Designing a minibinder against bacterial chorismate mutase

The target is a bacterial chorismate mutase, with this sequence: MIRGIRGATSVEADTREEVLAATAELLREVLQRNDVTDLERVSSAFFTTTPDLTSCFPAEAARGVGFGAVPLLCASEIDVAGALPRLIRVLLHVDTPLGQHDVQHVYLHRAKALRPDLGEAQ

The starting binder has this sequence: HHHDLEERKRRMRRIARDTIRRMKERHERAGMSDRLRRFLDAAQRALDRRIDRWEGGDREPPGARVLMPDMAADDGDGMVPMTVELYDPDADR

Backbone model:
């Protein structure tokens, strides 16, 4: 069954180094927490950023995590007043036996504020 | 410069077409939702139109505005406007 698995993280500055490192960290956590070991099960990966991140495409980090065969799209979010800045979001579509309520969405660093019910349990 | 721009447009169209085709193929193995199909079709059309109007002032074409599944919504019901951008994985090879 295809399930959408979401994640988000943040950077402190719009630099290529920070964006790529934060994206790779997020992807590894999403894969690990959902026991995704075969990336052929990943049907697509969508990456979005807040519009203040322009230094590089986050999708570039996915190649180093093993996503070379996974089709990727990047998008820039609209500029919403009061929204958290410098965020990177991911949506993976994964063929998994996990139920819709059993997948583990991942919120790191300042993005934990988006899902306080998930990010601060430990 | 016409030759360079025309070749860049052909490359960008090929990247968009290949990416969306591969997503459709991988999703069809497990069943594709109508929302995702509508998004991928709309993204293809929007990217094609944006590439056609691109006059080559930037290194990359500007992104295309489409309704995309809401990345913040857990239930997946919402669609929000986003600017979809082409990532060329081979740009630096």

Every structure and every binding effect described here is computed, and none is measured.

Trial 1. Introduced into this binder, R26->A is predicted to be a setback for binding. In the parent sequence, R26 reaches from the binder's first helix to form a salt bridge with target E40. It also hydrogen bonds to the backbone of target V42 and A69 and rests against S43 and P71. Alanine keeps only the contact with S43, and elsewhere binder M68 and M71 lose some packing. The likely lesson is that this site needs both the reach and the charged, hydrogen-bonding tip of arginine. R26 stays.

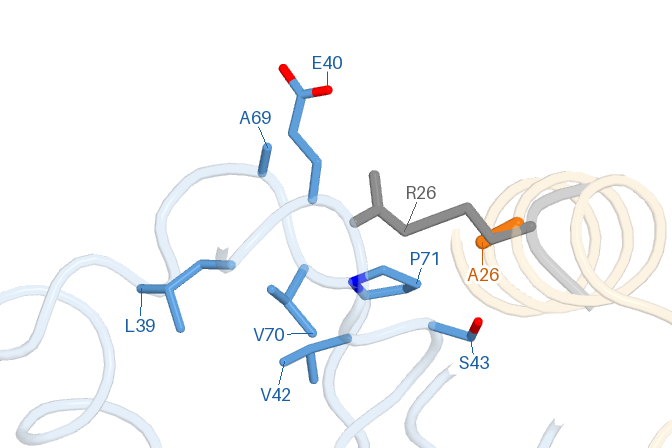
R26->A near target E40, V42, S43, A69 and P71, with the old side chain in gray, the new one in orange and target residues in blue. These views use one predicted model apiece and draw its polar contacts as dashes; some don't hold up in repeat predictions, and the text doesn't count them.

Trial 2. Let's talk about D74->Q. It makes little difference to predicted binding. The aspartate, in a binder loop, hydrogen bonds to target H105. Glutamine gives up that bond, but lies against target R115 and makes a backbone hydrogen bond to target R6. One set of contacts appears to compensate for the other, and the parent sequence keeps D74.

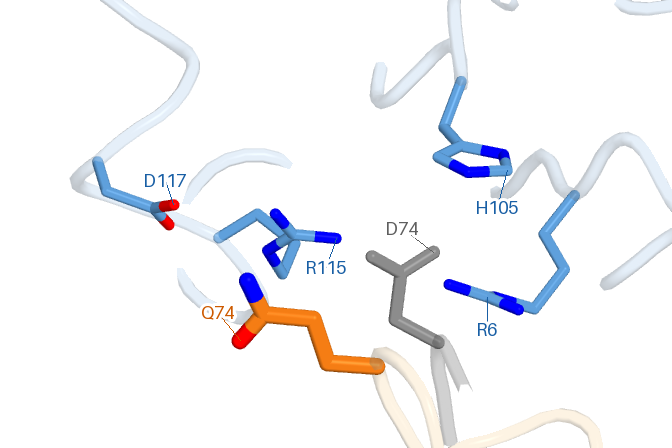
D74->Q with target R6, H105, R115 and D117.

Trial 3. D74->R together with P81->R weakens predicted binding. R74 loses the bond to target H105 and finds no lasting partner, perhaps because a positive charge sits poorly near target R6 and R115. In the binder's second strand, P81 only grazes target I78, whereas R81 packs against it and forms a backbone hydrogen bond with it. Elsewhere, binder H27 gains target I2, but binder L36 leaves target F46 and binder M68 leaves target T48 and A75. We cannot divide the cost between the substitutions, and neither is kept.

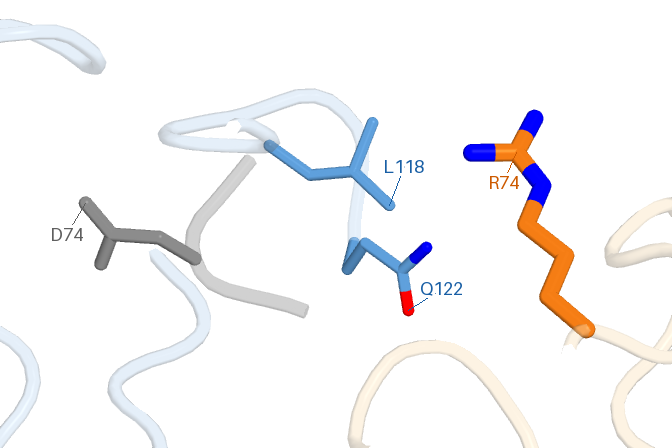
D74->R with target L118 and Q122, the old binder overlaid on the new pose.

Trial 4. Introduced into this binder, R26->I is a major setback for predicted binding. No reliable bound arrangement emerges, so there are no new contacts to inspect. Isoleucine is shorter than arginine, branched and nonpolar, and can supply neither the salt bridge to target E40 nor the hydrogen bonds to the nearby target backbone. It fares worse than alanine, which suggests that its shape adds a penalty of its own. The parent sequence is unchanged.

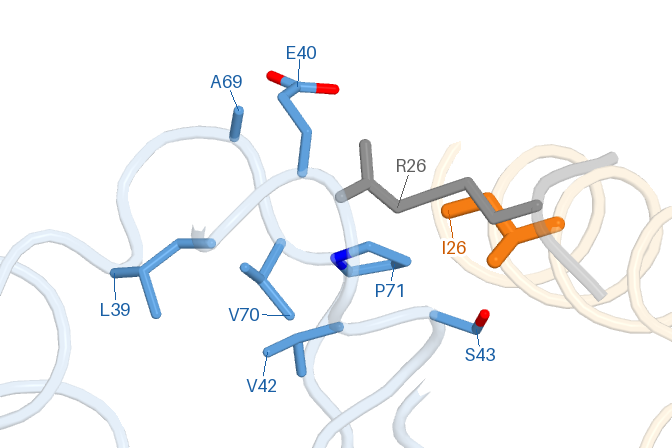
R26->I overlaid on the parent's pose, near target E40, V42, S43, A69 and P71.

Trial 5. Let's talk about R26->Y combined with A30->N. The pair is predicted to hurt binding badly, and the binder's placement becomes uncertain. Tyrosine can donate a hydrogen bond but has no positive charge for target E40. One helical turn along, the small A30 normally sits against target I2, where a larger, polar asparagine may fit poorly. Replacing R26 is already costly by itself, so we learn little about position 30. Both substitutions are dropped.

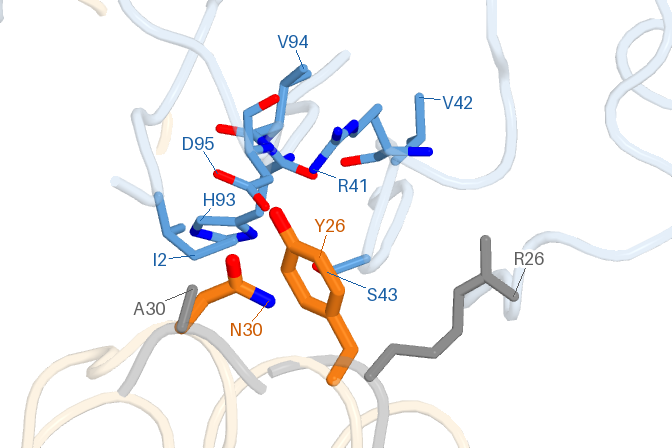
R26->Y and A30->N overlaid on the parent's pose, near target I2, V42, S43, H93 and D95.

Trial 6. M82->N greatly weakens predicted binding, leaving no dependable model of the complex. M82 projects from the binder's second strand onto target T48, A75 and E77. Its neighbor, binder T83, pairs backbone to backbone with target S76, so the methionine plausibly helps hold the two strands together. Asparagine is shorter and more polar, and probably cannot cover the same surface. M82 is retained.

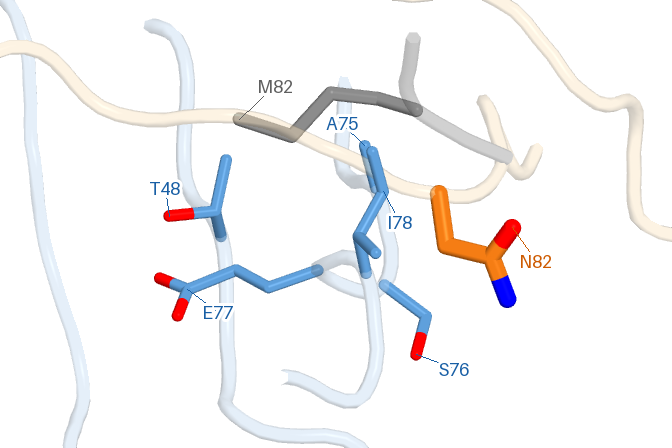
M82->N with target T48, A75, S76, E77 and I78.

Trial 7. Introduced together, E60->W and V84->T are a setback for predicted binding. Binder position 60, in a loop, has no persistent contact with the target as either residue. V84, in the second strand, brushes target L73, C74 and A75, and the more polar threonine brushes only C74 and A75. Other binder residues shift: R65 gains target I78, D70 forms a salt bridge with target R6, M68 trades target T48 and A75 for L91, and L36 loses target F46. These mixed changes do not reveal which substitution is responsible. Neither is carried forward.

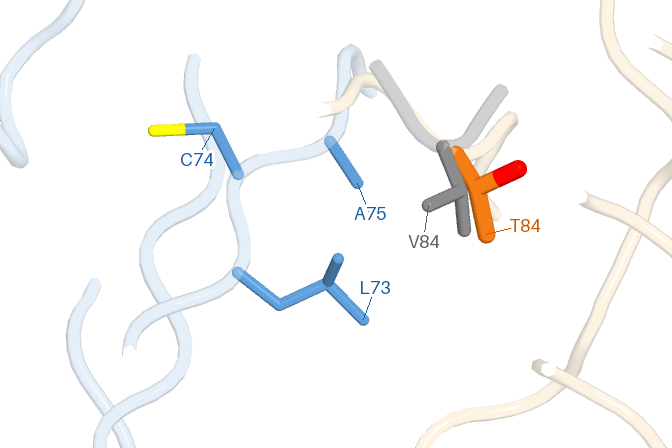
V84->T with target L73, C74 and A75.

Trial 8. Let's talk about R26->H with M71->A. Together they severely hurt predicted binding, and no trustworthy bound structure results. Histidine is shorter than arginine and usually uncharged, making it an unlikely partner for target E40. M71 extends from a binder loop onto the target's sheet, touching F46, T48, R89, V90 and L91, and alanine is too small to span that patch. Either loss could contribute, and the parent sequence keeps both original residues.

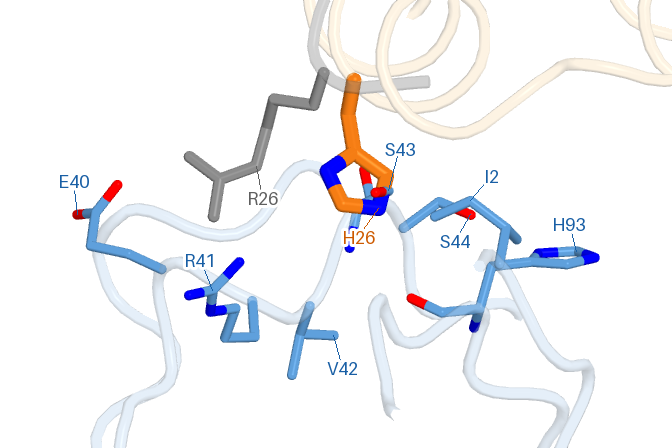
R26->H overlaid on the parent's pose, near target E40, R41, V42, S43 and S44.

Trial 9. M71->F weakens binding in the prediction. Of the methionine's packing partners, phenylalanine keeps only target L91, although it adds a backbone hydrogen bond to target R6. Nearby, binder M68 loses target T48 and A75. Both side chains are hydrophobic, so the difference probably lies in shape: a flexible chain can settle among residues that a rigid ring cannot reach together. M71 stays.

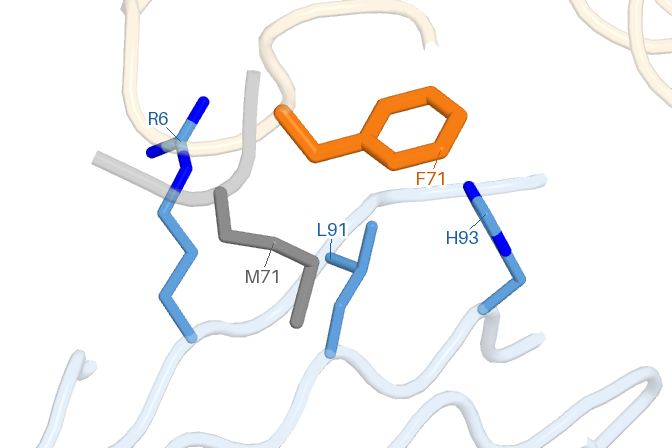
M71->F with target R6, L91 and H93, the old binder overlaid on the new pose.

Trial 10. Introduced into this binder, R93->Y is an improvement for predicted binding. R93, the binder's C-terminal residue, lies close to another positive charge, R63 on a target helix. Tyrosine removes that pairing and packs against target F57 and E60. Relief of repulsion and the new aromatic contact may both contribute. The design with Y93 becomes the parent sequence.

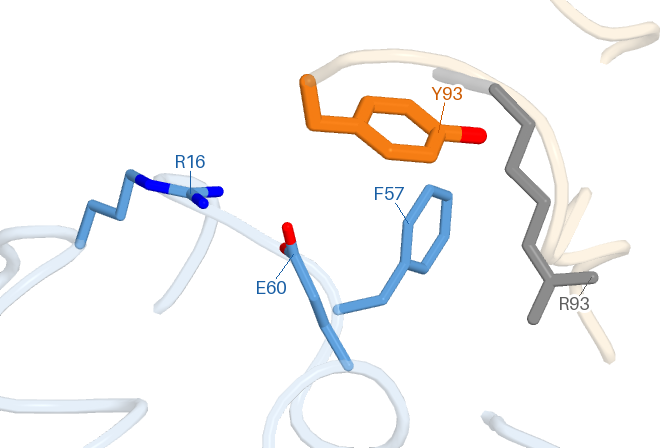
R93->Y with target R16, F57 and E60, the old binder overlaid on the new pose.

Trial 11. Let's talk about R26->H paired with E85->Y. The combination is expected to hurt binding. H26 still touches target S43 and P71, but the salt bridge to E40 and the hydrogen bonds to the backbone of V42 and A69 are gone. In the second strand, Y85 does what the glutamate did, packing on target F57 and pairing with the backbone of target C74. Binder Y93 also loses target E60. The contacts point toward position 26 as the problem, though this trial does not isolate it. Neither substitution is adopted.

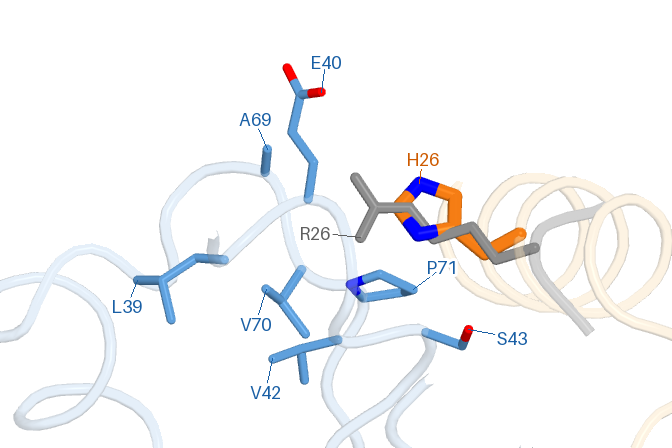
R26->H with target L39, E40, V42, S43, A69, V70 and P71.

Trial 12. R26->H together with Y93->R sharply weakens predicted binding. Here histidine packs on and hydrogen bonds to target S43, but keeps none of the arginine's other partners. Restoring R93 removes the packing on target F57 and E60 and puts no stable contact in its place. The variant thus undoes the gain of trial 10 while also giving up the polar network at position 26. The parent sequence keeps R26 and Y93.

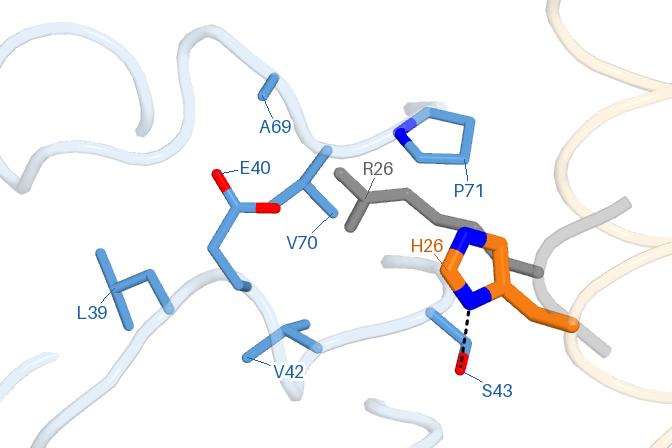
R26->H near target E40, V42, S43, A69 and P71.

Trial 13. Introduced into this binder, M23->K is a large setback for predicted binding, and the complex can no longer be modelled with confidence. M23 sits in the first helix, nestled among target S44, F46, P71, L72 and L73. Lysine has a similar length and flexibility but ends in a charge. Burying that charge in a largely nonpolar patch, with no acidic partner, is the likely cost. M23 remains.

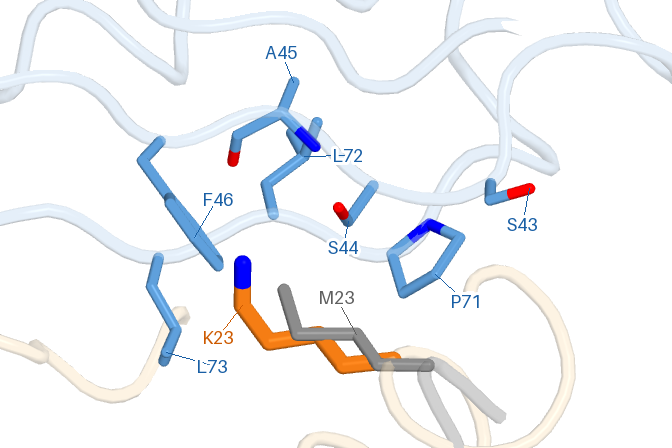
M23->K overlaid on the parent's pose, near target S44, F46, P71, L72 and L73.

Trial 14. Let's talk about E85->Y with L86->P. The pair is predicted to help binding. Y85 preserves the packing on target F57 and the backbone bond with target C74. L86, in the loop just after the strand, only skims F57, and proline makes no regular contact. Farther away, binder R26 gains hydrogen bonds to the backbone of target L39 and E40, plus one from its own backbone to S43. Binder T19 loses target L73, and binder Y93 loses target E60. The local contacts do not explain the gain. Tyrosine may suit F57 better, or proline may stiffen the loop, but neither is tested alone. Both enter the parent sequence.

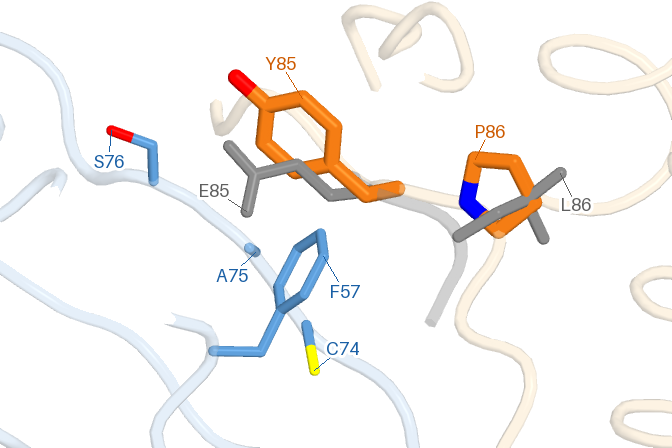
E85->Y and L86->P with target F57, C74, A75 and S76.

Trial 15. P81->G weakens predicted binding. In the current parent sequence, P81 packs against target I78, while glycine hardly reaches it. Binder R26 also loses its backbone hydrogen bond to target S43. Glycine removes the side chain and frees the backbone, so it may both reduce packing and loosen the strand that carries M82. P81 is kept.

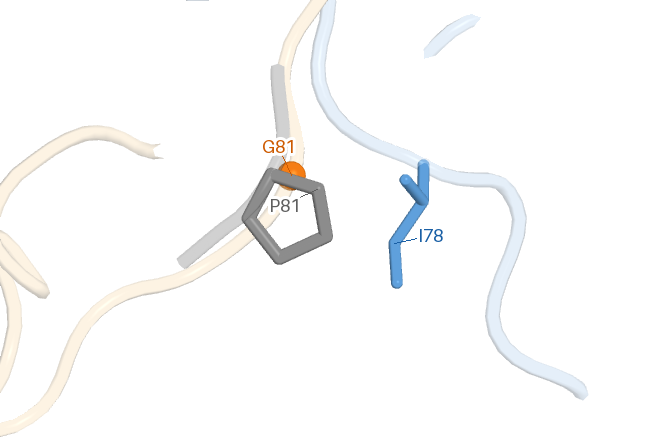
P81->G beside target I78.

Trial 16. Introduced together, M12->Y and A91->R are an improvement for predicted binding. Position 12, in the first helix, has no sustained target contact before or after. A91, in the binder's tail, has none either, but R91 hydrogen bonds to target R63 through its backbone. The salt bridge to R63 passes from binder D90 to D92. Binder Y87 gains target E60 and binder M68 gains target L73, while R26 loses its bond to target A69. A repositioned tail may explain the gain, but neither substitution can be credited alone. Both are carried forward.

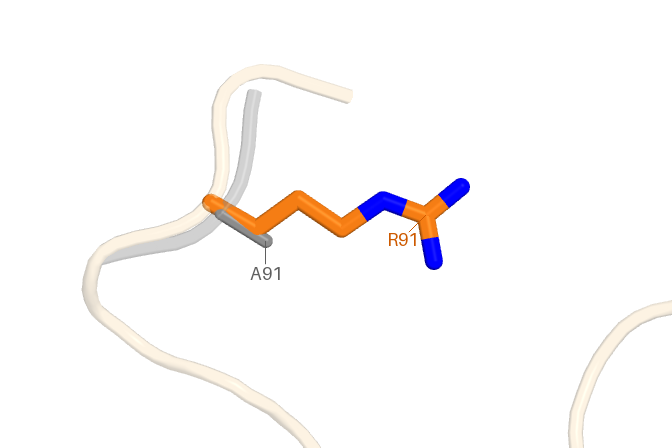
A91->R, with no target residue close enough to be drawn.

The best design overall is the one from trial 16. It carries M12->Y, E85->Y, L86->P, A91->R and R93->Y, and is predicted to bind far better than the starting binder, with a confidently modelled interface.

Its sequence is: HHHDLEERKRRYRRIARDTIRRMKERHERAGMSDRLRRFLDAAQRALDRRIDRWEGGDREPPGARVLMPDMAADDGDGMVPMTVYPYDPDRDY

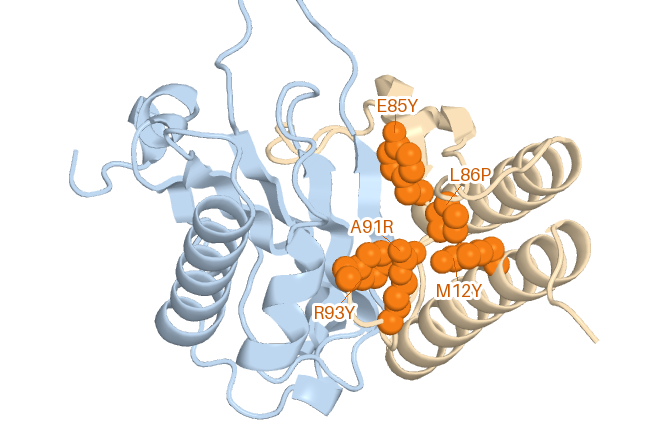
The whole final complex, with the target in pale blue, the binder in pale orange and the side chains that differ from the start as orange spheres.

What does this target want from a binder? The predictions favor flexible, nonpolar side chains against its sheet: binder M23 at target F46, P71 and L73, binder M71 at target F46, T48 and L91, and binder M82 at target T48 and A75. Binder L36, F39 and M68 also cover target F46, though they are not varied here. Beside this patch, the predictions favor arginine at binder position 26, where it reaches target E40 and the surrounding backbone. Every variant that replaces it fares worse.

The favored design also pairs its second strand with target C74 and S76, and keeps P81 against target I78. Its tyrosines at 85, 87 and 93 gather around target F57, although only Y93 has a predicted benefit shown in isolation. Its acidic D92 meets target R63, while binder position 74 accepts either aspartate or glutamine. The predictions argue against a buried charge at binder position 23, a phenylalanine ring at 71, glycine at 81, a short polar side chain at 82, and a positive side chain at 93 facing target R63.